# Antibody Fv variants against a streptococcal CHAP domain-containing protein

Target, a CHAP domain-containing protein from Streptococcaceae: MQQNHPYAGGGCTDFVWQYFAAKGIYIANIVNGNGGYWGTNGVSQGVLRRTNLAPGVIASGFTDHFTGYGTSTTARTSPYGHVAVVTGVNPDGTFNVQEAGYGGTFPWGNVRTNISPENVVFLLPN

Starting Fv: VH: QVQLVQSGAEVKKPGASVKVSCKASGYRFRYFVIHWVRQAPGQGLEWMGRIWPHNGETKYAPRLQDRVTMTRDTSTSTVYMELSSLRSEDTAVYYCARSGLFGVIDYWGQGTTVTVSS VL: DVVMTQSPLSLPVTLGQPASISCKSSQSSSTYNVVAVLHWFQQRPGQSPRRLIYRAVNRFSGVPDRFSGSGSGTDFTLKISRVEAEDVGVYYCMQQGQNHTTFGQGTRLEIK

A model of the two together, with the target as the first chain:
């Protein structure tokens, strides 16, 4: 685990950074870059680009379902949001992830399945 | 260096309980899941469950959930697996193993032999 | 529950020849792509298991390049291009799930 990078100690952002670093892709710092803001601030700052849902892309969002705060695809209890790596896409259009969240949400490498893409954006590093 | 060091071999009678320890070192104990996996003589690997040391959350294999308890002590970086109501078929080597960065088991303890005999 | 099925369960191989081990996930209704959560382990006689391949295709550091993984969907293969005496042991695939982790039955590799 690399510890000298912009997202060290960041939980979900750290996990995604490490995933891409293991592939030789180093995601630059995003100012105001808590996980849910990757789809806005990450894109506007040229660090990330929007893409379609596919295995290997980044998912970013704020919904309680995506962030693990609850089951709603519209409620947004987390002020920071979440990021995860998409590990698969299901025939019904839901997706699966690997993720982390040191703040008590998810352990490193946690697997979740059948996540709704509603109000979630998908990204790749530039 | 990541190390997982387990407690020594145990001999138990049917109906007793056994508690095996696994002391972790060389990494941030709270951040990574610890699995317990057992292997009966001449048999394959059987996943028993796992614990997340951060908050003590556990998930257990359905076949064992009524008899297995996993706990941790963050002050000593140690996890414990307790198996109750022992039967002869619980004779096995019991391993703890760390789940690493990508959820992949990357380091294994040395194993603890538990023998259940009358 | 997910079942991981390995074949063959016993694999005698002549030293220096290739070996191939299959692993299939019962997750057959296309619920998700198993590639990202499918891993391989080696257990040499008398030793603890050790890591080999993660995410179906990626070798861990220190694993010889004669080991390779492939596959997609629910069907996966571990190959050894040229078997050496030190490769004797049992090979397991493993699928990481949301609630449970599942090992295959193991494939015992032996030298003829």
């Amino acid at each position: 685990m690399q510890q000298n990078h912009p997202y060290a100690g960041g939980g979900c952002t750290d996990f995604v950074w490490q995933y891409f670093a293991a592939k030789g892709i180093y995601i630059a710092n995003i100012v105001n870059g808590n996980g849910g803001y990757w789809g806005t601030n990450g894109v506007s700052q040229g660090v990330l680009r929007r893409t379609n849902l596919a295995p290997g892309v980044i998912a970013s969002g704020f919904t309680d379902h995506f962030t693990g705060y609850g089951t709603s695809t519209t409620a947004r209890t987390s002020p920071y949001g979440h990021v995860a790596v998409v590990t698969g896409v299901n025939p019904d259009g839901t997706f699966n992830v690997q993720e982390a969240g040191y703040g008590g949400t998810f352990p490193w490498g946690n697997v979740r399945t059948n996540i709704s893409p509603e109000n979630v954006v998908f990204l790749l590093p530039n | 260096q990541v190390q997982l060091v387990q407690s020594g071999a145990e001999v138990k009678k049917p109906g007793a309980s056994v508690k095996v320890s696994c002391k972790a070192s060389g990494y941030r104990f709270r951040y990574f899941v610890i699995h317990w996996v057992r292997q009966a003589p001449g048999q394959g690997l059987e996943w028993m469950g796992r614990i997340w040391p951060h908050n003590g959350e556990t998930k257990y294999a359905p076949r064992l959930q009524d008899r297995v308890t996993m706990t941790r002590d963050t002050s000593t970086s140690t996890v414990y697996m307790e198996l109750s109501s022992l039967r002869s078929e619980d004779t096995a080597v019991y391993y703890c193993a760390r789940s690493g960065l990508f959820g992949v088991i990357d380091y294994w303890g040395q194993g603890t032999t538990v023998t259940v005999s009358s | 529950d997910v079942v991981m099925t390995q074949s063959p369960l016993s694999l005698p191989v002549t030293l220096g020849q290739p070996a191939s081990i299959s692993c299939k996930s019962s997750q057959s209704s296309s619920t998700y792509n198993v590639v990202a959560v499918l891993h391989w382990f080696q257990q040499r006689p008398g030793q603890s298991p050790r890591r080999l391949i993660y995410r179906a295709v990626n070798r861990f550091s220190g694993v010889p390049d004669r080991f390779s993984g492939s596959g997609s969907g629910t069907d996966f293969t571990l190959k050894i291009s040229r078997v050496e005496a030190e490769d004797v042991g049992v090979y397991y695939c493993m699928q990481q799930g949301q609630n449970h982790t599942t090992f295959g039955q193991g494939t015992r590799l032996e030298i003829k």

The site on the target combined a helical face (D14, F15, Q18, Y19, A22, K23), a set of strands (T87, Q98, G109, V111 to N114), the loop from G104 to W108 and the N-terminal M1. Numbering is sequential along each chain and follows no antibody scheme. All structures and outcomes here came from computation, and nothing was measured.

## The helical face and neighbouring strands

The first candidate carried light-chain R55K in CDR-L2, where the arginine lay against target Y19 and hydrogen-bonded to target Q98. It scored far below the starting Fv, which remained the working design. No reliable pose was predicted. Lysine keeps the positive charge, so the position probably depended on the reach and hydrogen-bonding geometry of the flat guanidinium group.

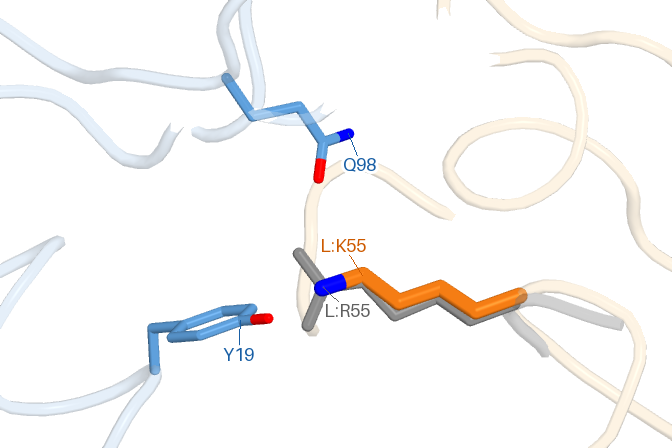
Light-chain R55K is overlaid on the earlier pose, with the old side chain in gray, the new one in orange and target Y19 and Q98 in blue. Here and below, any dashes link polar atoms that lie close in one sampled model; the discussion ignores those that don't recur across predictions.

Heavy-chain L101F changed a CDR-H3 leucine that rested against target Q18 and W108. The modelled interface deteriorated sharply, and the Fv could not be placed with confidence. The space between helix and loop may have been too tight for a rigid aromatic ring.

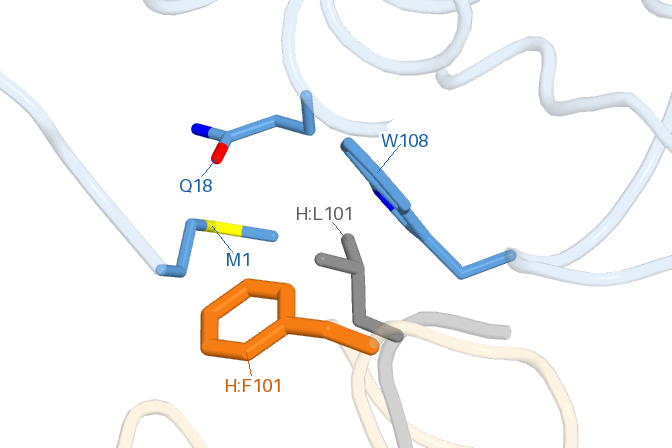
Heavy-chain L101F is overlaid on the earlier pose beside target M1, Q18 and W108.

Light-chain Q98A shortened a CDR-L3 glutamine that touched target V111 and R112 and hydrogen-bonded to the backbone of target T113. This candidate scored about level with the working design and was not kept. Alanine retained only the contact with target V111, suggesting that the glutamine's other interactions added little on balance.

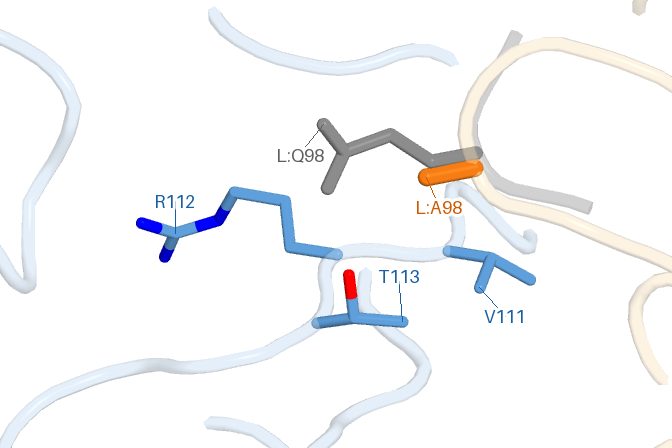
Light-chain Q98A is shown with target V111, R112 and T113.

The next candidate combined heavy-chain L101I/light-chain Q96S. The leucine contacted target Q18 and W108, while the CDR-L3 glutamine touched target V111 and hydrogen-bonded to target Q98 and the backbone of target G109. The pair scored far below the working design and gave no dependable pose. Isoleucine branches closer to the backbone and serine has less reach than glutamine, so either change, or both, could have been responsible.

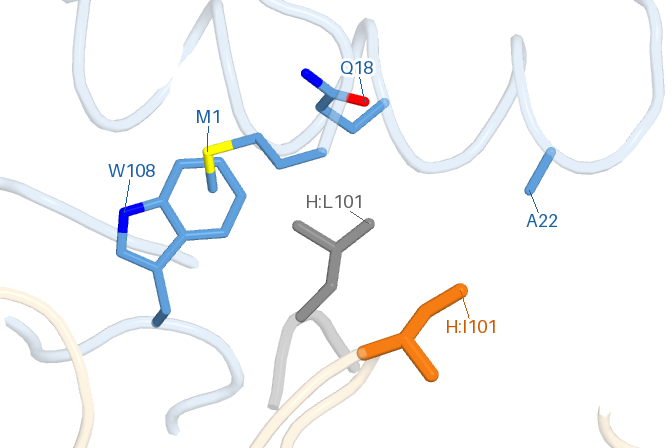
Heavy-chain L101I is overlaid on the earlier pose near target M1, Q18, A22 and W108.

Heavy-chain G103P replaced a CDR-H3 glycine that only grazed target Q98, W108 and G109. A large deterioration of the modelled interface followed, leaving the pose uncertain. Proline adds bulk, restricts the backbone and removes its amide hydrogen, any of which might disturb a loop passing so close to the target.

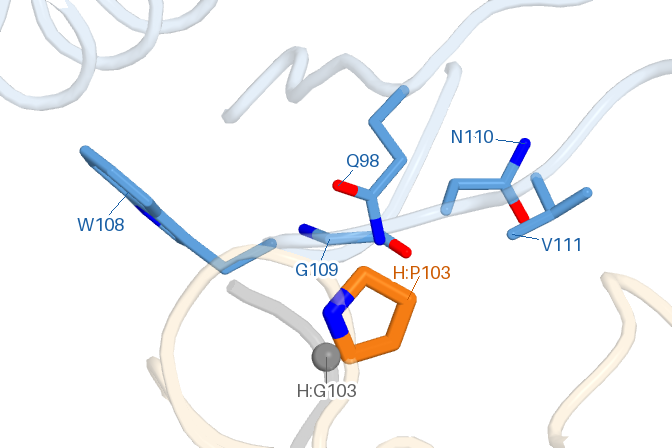
Heavy-chain G103P is overlaid on the earlier pose beside target Q98 and W108 to V111.

## The light-chain edge

Light-chain T31E introduced a negative charge in CDR-L1, where the threonine made only glancing contact with target N90 and P91. The candidate scored above the working design and took its place. The glutamate had no consistent partner on the target, so direct contacts did not explain the gain.

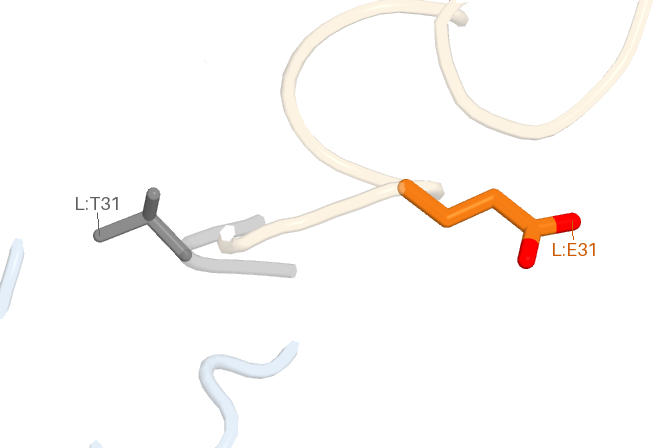
Light-chain T31E is shown with the old binder overlaid on the new pose and no target residue near enough to draw.

Further along CDR-L1, light-chain A36D changed an alanine that sat against target T87. The modelled interface deteriorated greatly, and no trustworthy pose emerged. A larger, charged group in place of a methyl probably crowded the strand or lost contact with water without gaining a partner.

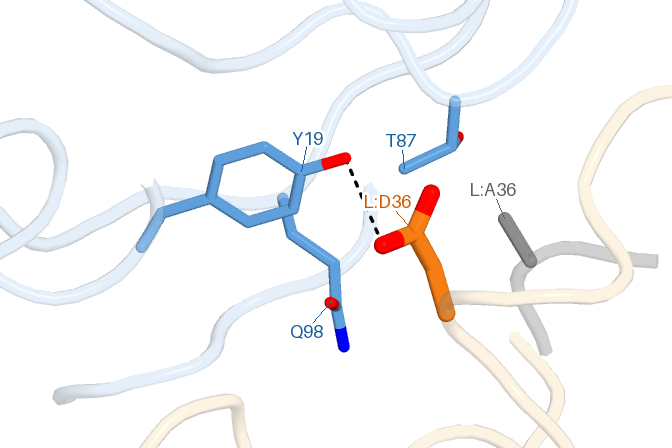
Light-chain A36D is shown with target Y19, T87 and Q98.

Light-chain Q98N removed one methylene from the glutamine that reached target V111, R112 and the T113 backbone. It scored far below the working design, with no reliable placement of the Fv. Because alanine had been tolerated, lost reach alone was an unlikely cause. Asparagine may have put its polar amide in an unsuitable spot or altered the loop's shape.

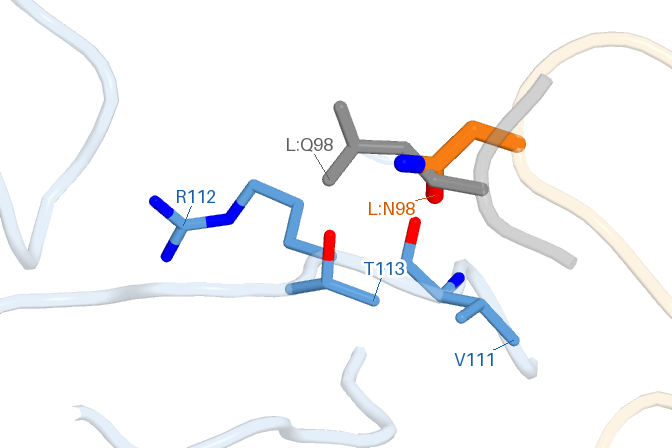
Light-chain Q98N is shown beside target V111, R112 and T113.

Light-chain Q98P put a ring at the same position along target V111 to T113. This candidate scored below the working design. Proline touched target V111 and T113 but lacked the R112 contact and the hydrogen bond. Alanine had lost those too, so the cost more plausibly came from proline's constraint on the CDR-L3 backbone.

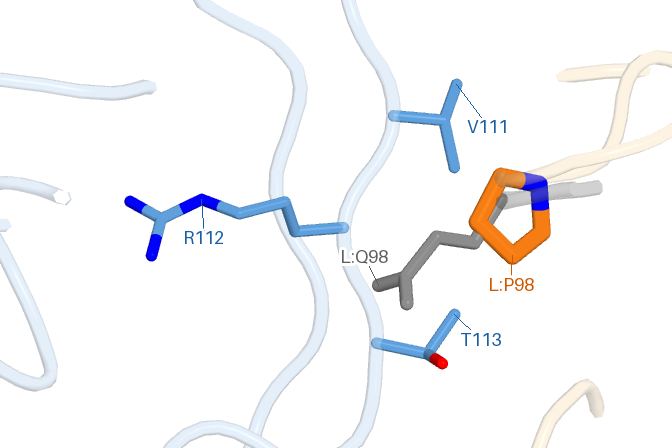
Light-chain Q98P is shown against target V111, R112 and T113.

## The heavy-chain loops around target W108

Heavy-chain F32M exchanged a CDR-H1 ring, which lay against target M1 and W108, for a flexible side chain. The modelled interface deteriorated severely and the pose became uncertain. Methionine is also hydrophobic, so the broad, rigid face of phenylalanine was probably what suited the target's tryptophan.

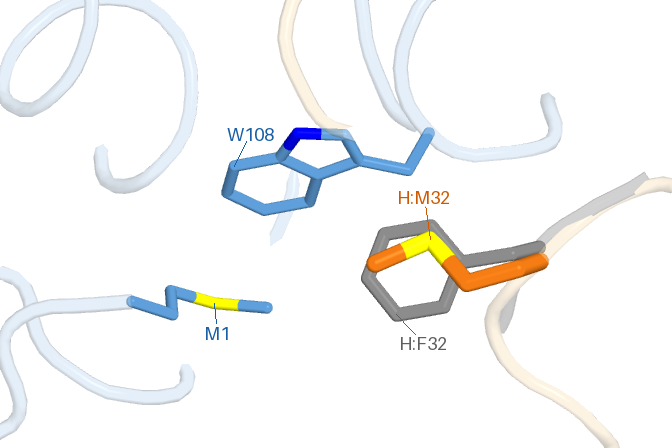
Heavy-chain F32M is overlaid on the earlier pose with target M1 and W108.

Heavy-chain Y31R changed the adjacent residue. This tyrosine had touched target Y102 in the starting model, and in the working design its backbone hydrogen-bonded to that of target W108. The modelled interface improved, and the change was carried forward. Arginine formed a salt bridge with target D14, hydrogen-bonded to the backbone of target G10 and lay along target W108. Its long side chain could cover the ring while bringing a positive charge to the acid, which apparently outweighed a lost contact between heavy-chain H54 and target G104.

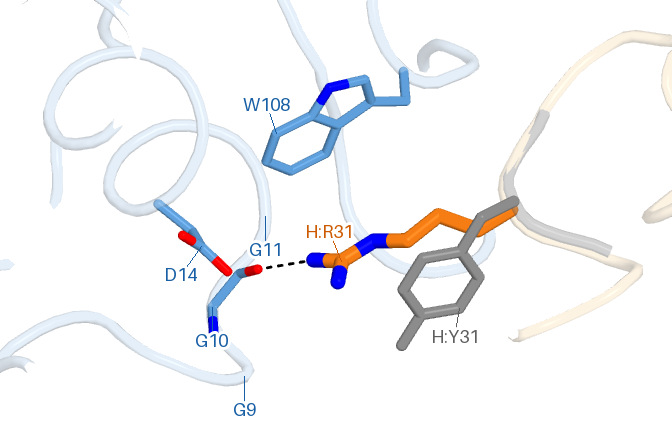
Heavy-chain Y31R is shown with target G9 to G11, D14 and W108.

Heavy-chain F102L altered a CDR-H3 residue that contacted target Q18, Y19 and A22 and made a backbone hydrogen bond to target Q98. The candidate scored far below the working design. Leucine kept none of those interactions and merely brushed target W108. The larger ring was probably needed to seat the loop on the helix.

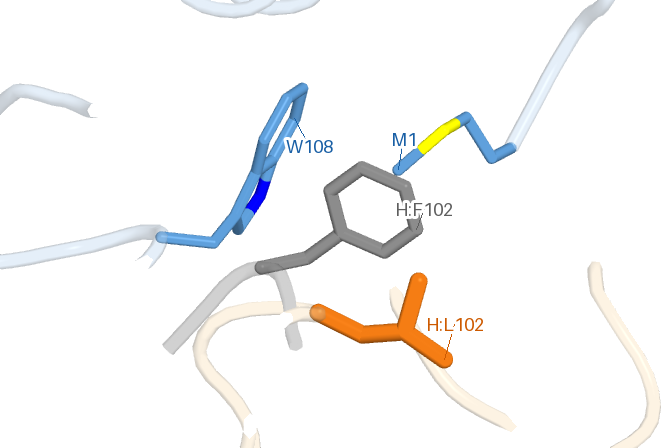
Heavy-chain F102L is shown near target M1 and W108, with the old binder overlaid on the new pose.

Heavy-chain R31M/G103T changed both the arginine that engaged target G10, D14 and W108 and the glycine that skimmed target Q98 and G109. The modelled interface deteriorated steeply, with no dependable pose. Methionine cannot form the salt bridge, and threonine may have crowded CDR-H3, but their effects could not be separated.

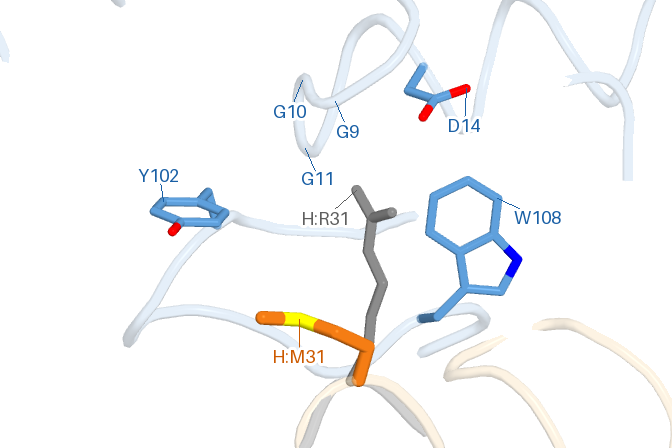
Heavy-chain R31M is overlaid on the earlier pose near target G9 to G11, D14, Y102 and W108.

Heavy-chain G103D placed an acid at the glycine lying lightly against target Q98 and G109. It scored far below the working design, and its pose could not be established. As with proline, limited room or the loss of glycine's backbone freedom was a likely cause, perhaps compounded here by a partly buried charge.

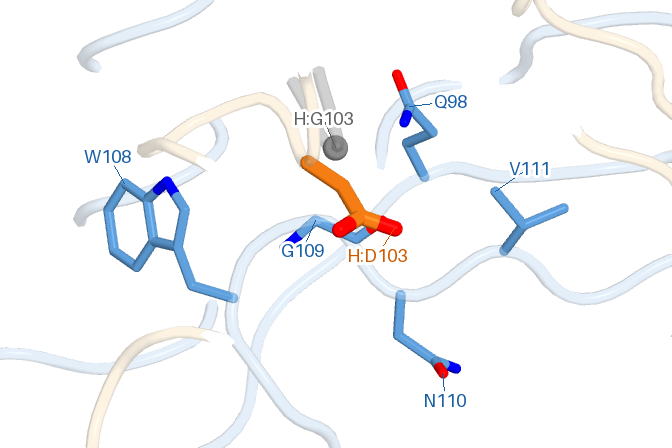
Heavy-chain G103D is overlaid on the earlier pose with target Q98 and W108 to V111.

## Around target K23 and Q98

Light-chain E31T/N58D restored the CDR-L1 threonine and added an acid in CDR-L2. Neither outgoing residue had a persistent contact with the target. The candidate scored above the working design, and both changes were kept. The threonine likewise had no stable partner, while the aspartate just reached target K23. Elsewhere, heavy-chain H54 regained target G104, and light-chain A36 lost its packing against target T87. Attraction between aspartate and lysine may have helped, but the contact was marginal and neither change was tested alone on this background.

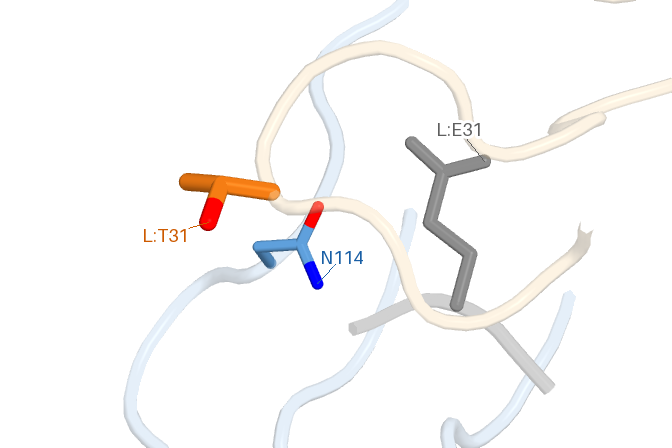
Light-chain E31T is shown with target N114, the old binder being overlaid on the new pose.

Heavy-chain G103S added a small polar side chain to the glycine, whose backbone now hydrogen-bonded to target Q98. The modelled interface deteriorated, and the change was dropped. Serine hydrogen-bonded to target Q98 and the backbone of target G109, and the pose shifted. Heavy-chain R31 gained a hydrogen bond to the target G10 backbone, heavy-chain L101 met target F15, and light-chain A36 settled against target T87. However, light-chain R55 lost both target Y19 and Q98. Making room for even a small side chain seems to have cost more than the new contacts returned.

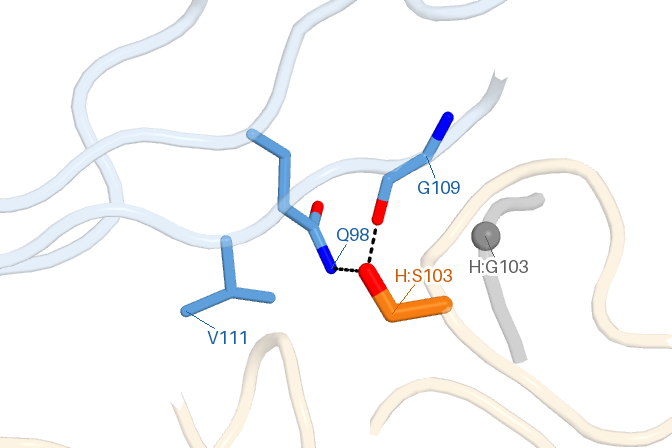
Heavy-chain G103S is shown with target Q98, G109 and V111.

## The interface as a whole

The best design was the one produced by light-chain E31T/N58D. With light-chain position 31 back to threonine, it differed from the start only by heavy-chain Y31R and light-chain N58D. It scored far above the starting Fv, and its interface was predicted with confidence.

Final Fv: VH: QVQLVQSGAEVKKPGASVKVSCKASGYRFRRFVIHWVRQAPGQGLEWMGRIWPHNGETKYAPRLQDRVTMTRDTSTSTVYMELSSLRSEDTAVYYCARSGLFGVIDYWGQGTTVTVSS VL: DVVMTQSPLSLPVTLGQPASISCKSSQSSSTYNVVAVLHWFQQRPGQSPRRLIYRAVDRFSGVPDRFSGSGSGTDFTLKISRVEAEDVGVYYCMQQGQNHTTFGQGTRLEIK

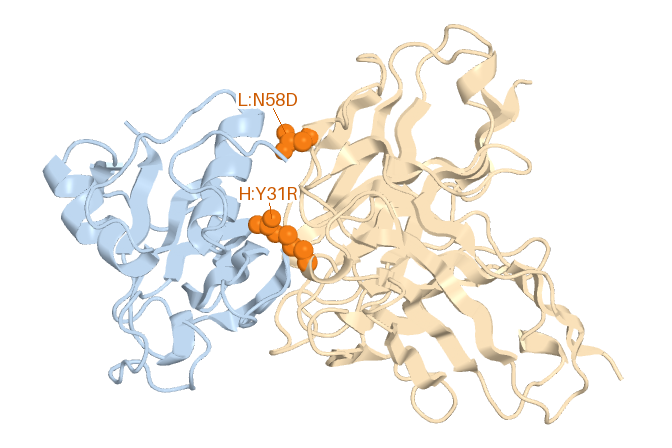
The whole final complex is shown with the target in pale blue, the binder in pale orange and the side chains that differ from the start as orange spheres.

The predictions favored a hydrophobic core with specific shapes: heavy-chain F32 against target M1 and W108, heavy-chain L101 among target M1, Q18 and W108, and heavy-chain F102 on the helix at target A22. Backbone hydrogen bonds from CDR-H3 to target W108 and Q98 accompanied this packing, and glycine was preferred at heavy-chain 103. Heavy-chain V33, W52 and H54 covered the target loop from G104 to P107 but were never varied.

Around that core, the models favored arginine at heavy-chain 31 to pair with target D14, arginine at light-chain 55 for target Y19 and Q98, and a small, neutral residue at light-chain 36 beside target T87. An acid at light-chain 58 near target K23 and glutamine at light-chain 96 against target V111 had support only from paired changes. Light-chain 98 accepted glutamine or alanine.

The predictions argued against asparagine or proline at light-chain 98, aspartate at light-chain 36, and every side chain tried at heavy-chain 103. They also disfavored seemingly conservative swaps at light-chain 55 and heavy-chain 32, 101 and 102, where keeping the charge or the hydrophobic character was not enough once the shape changed.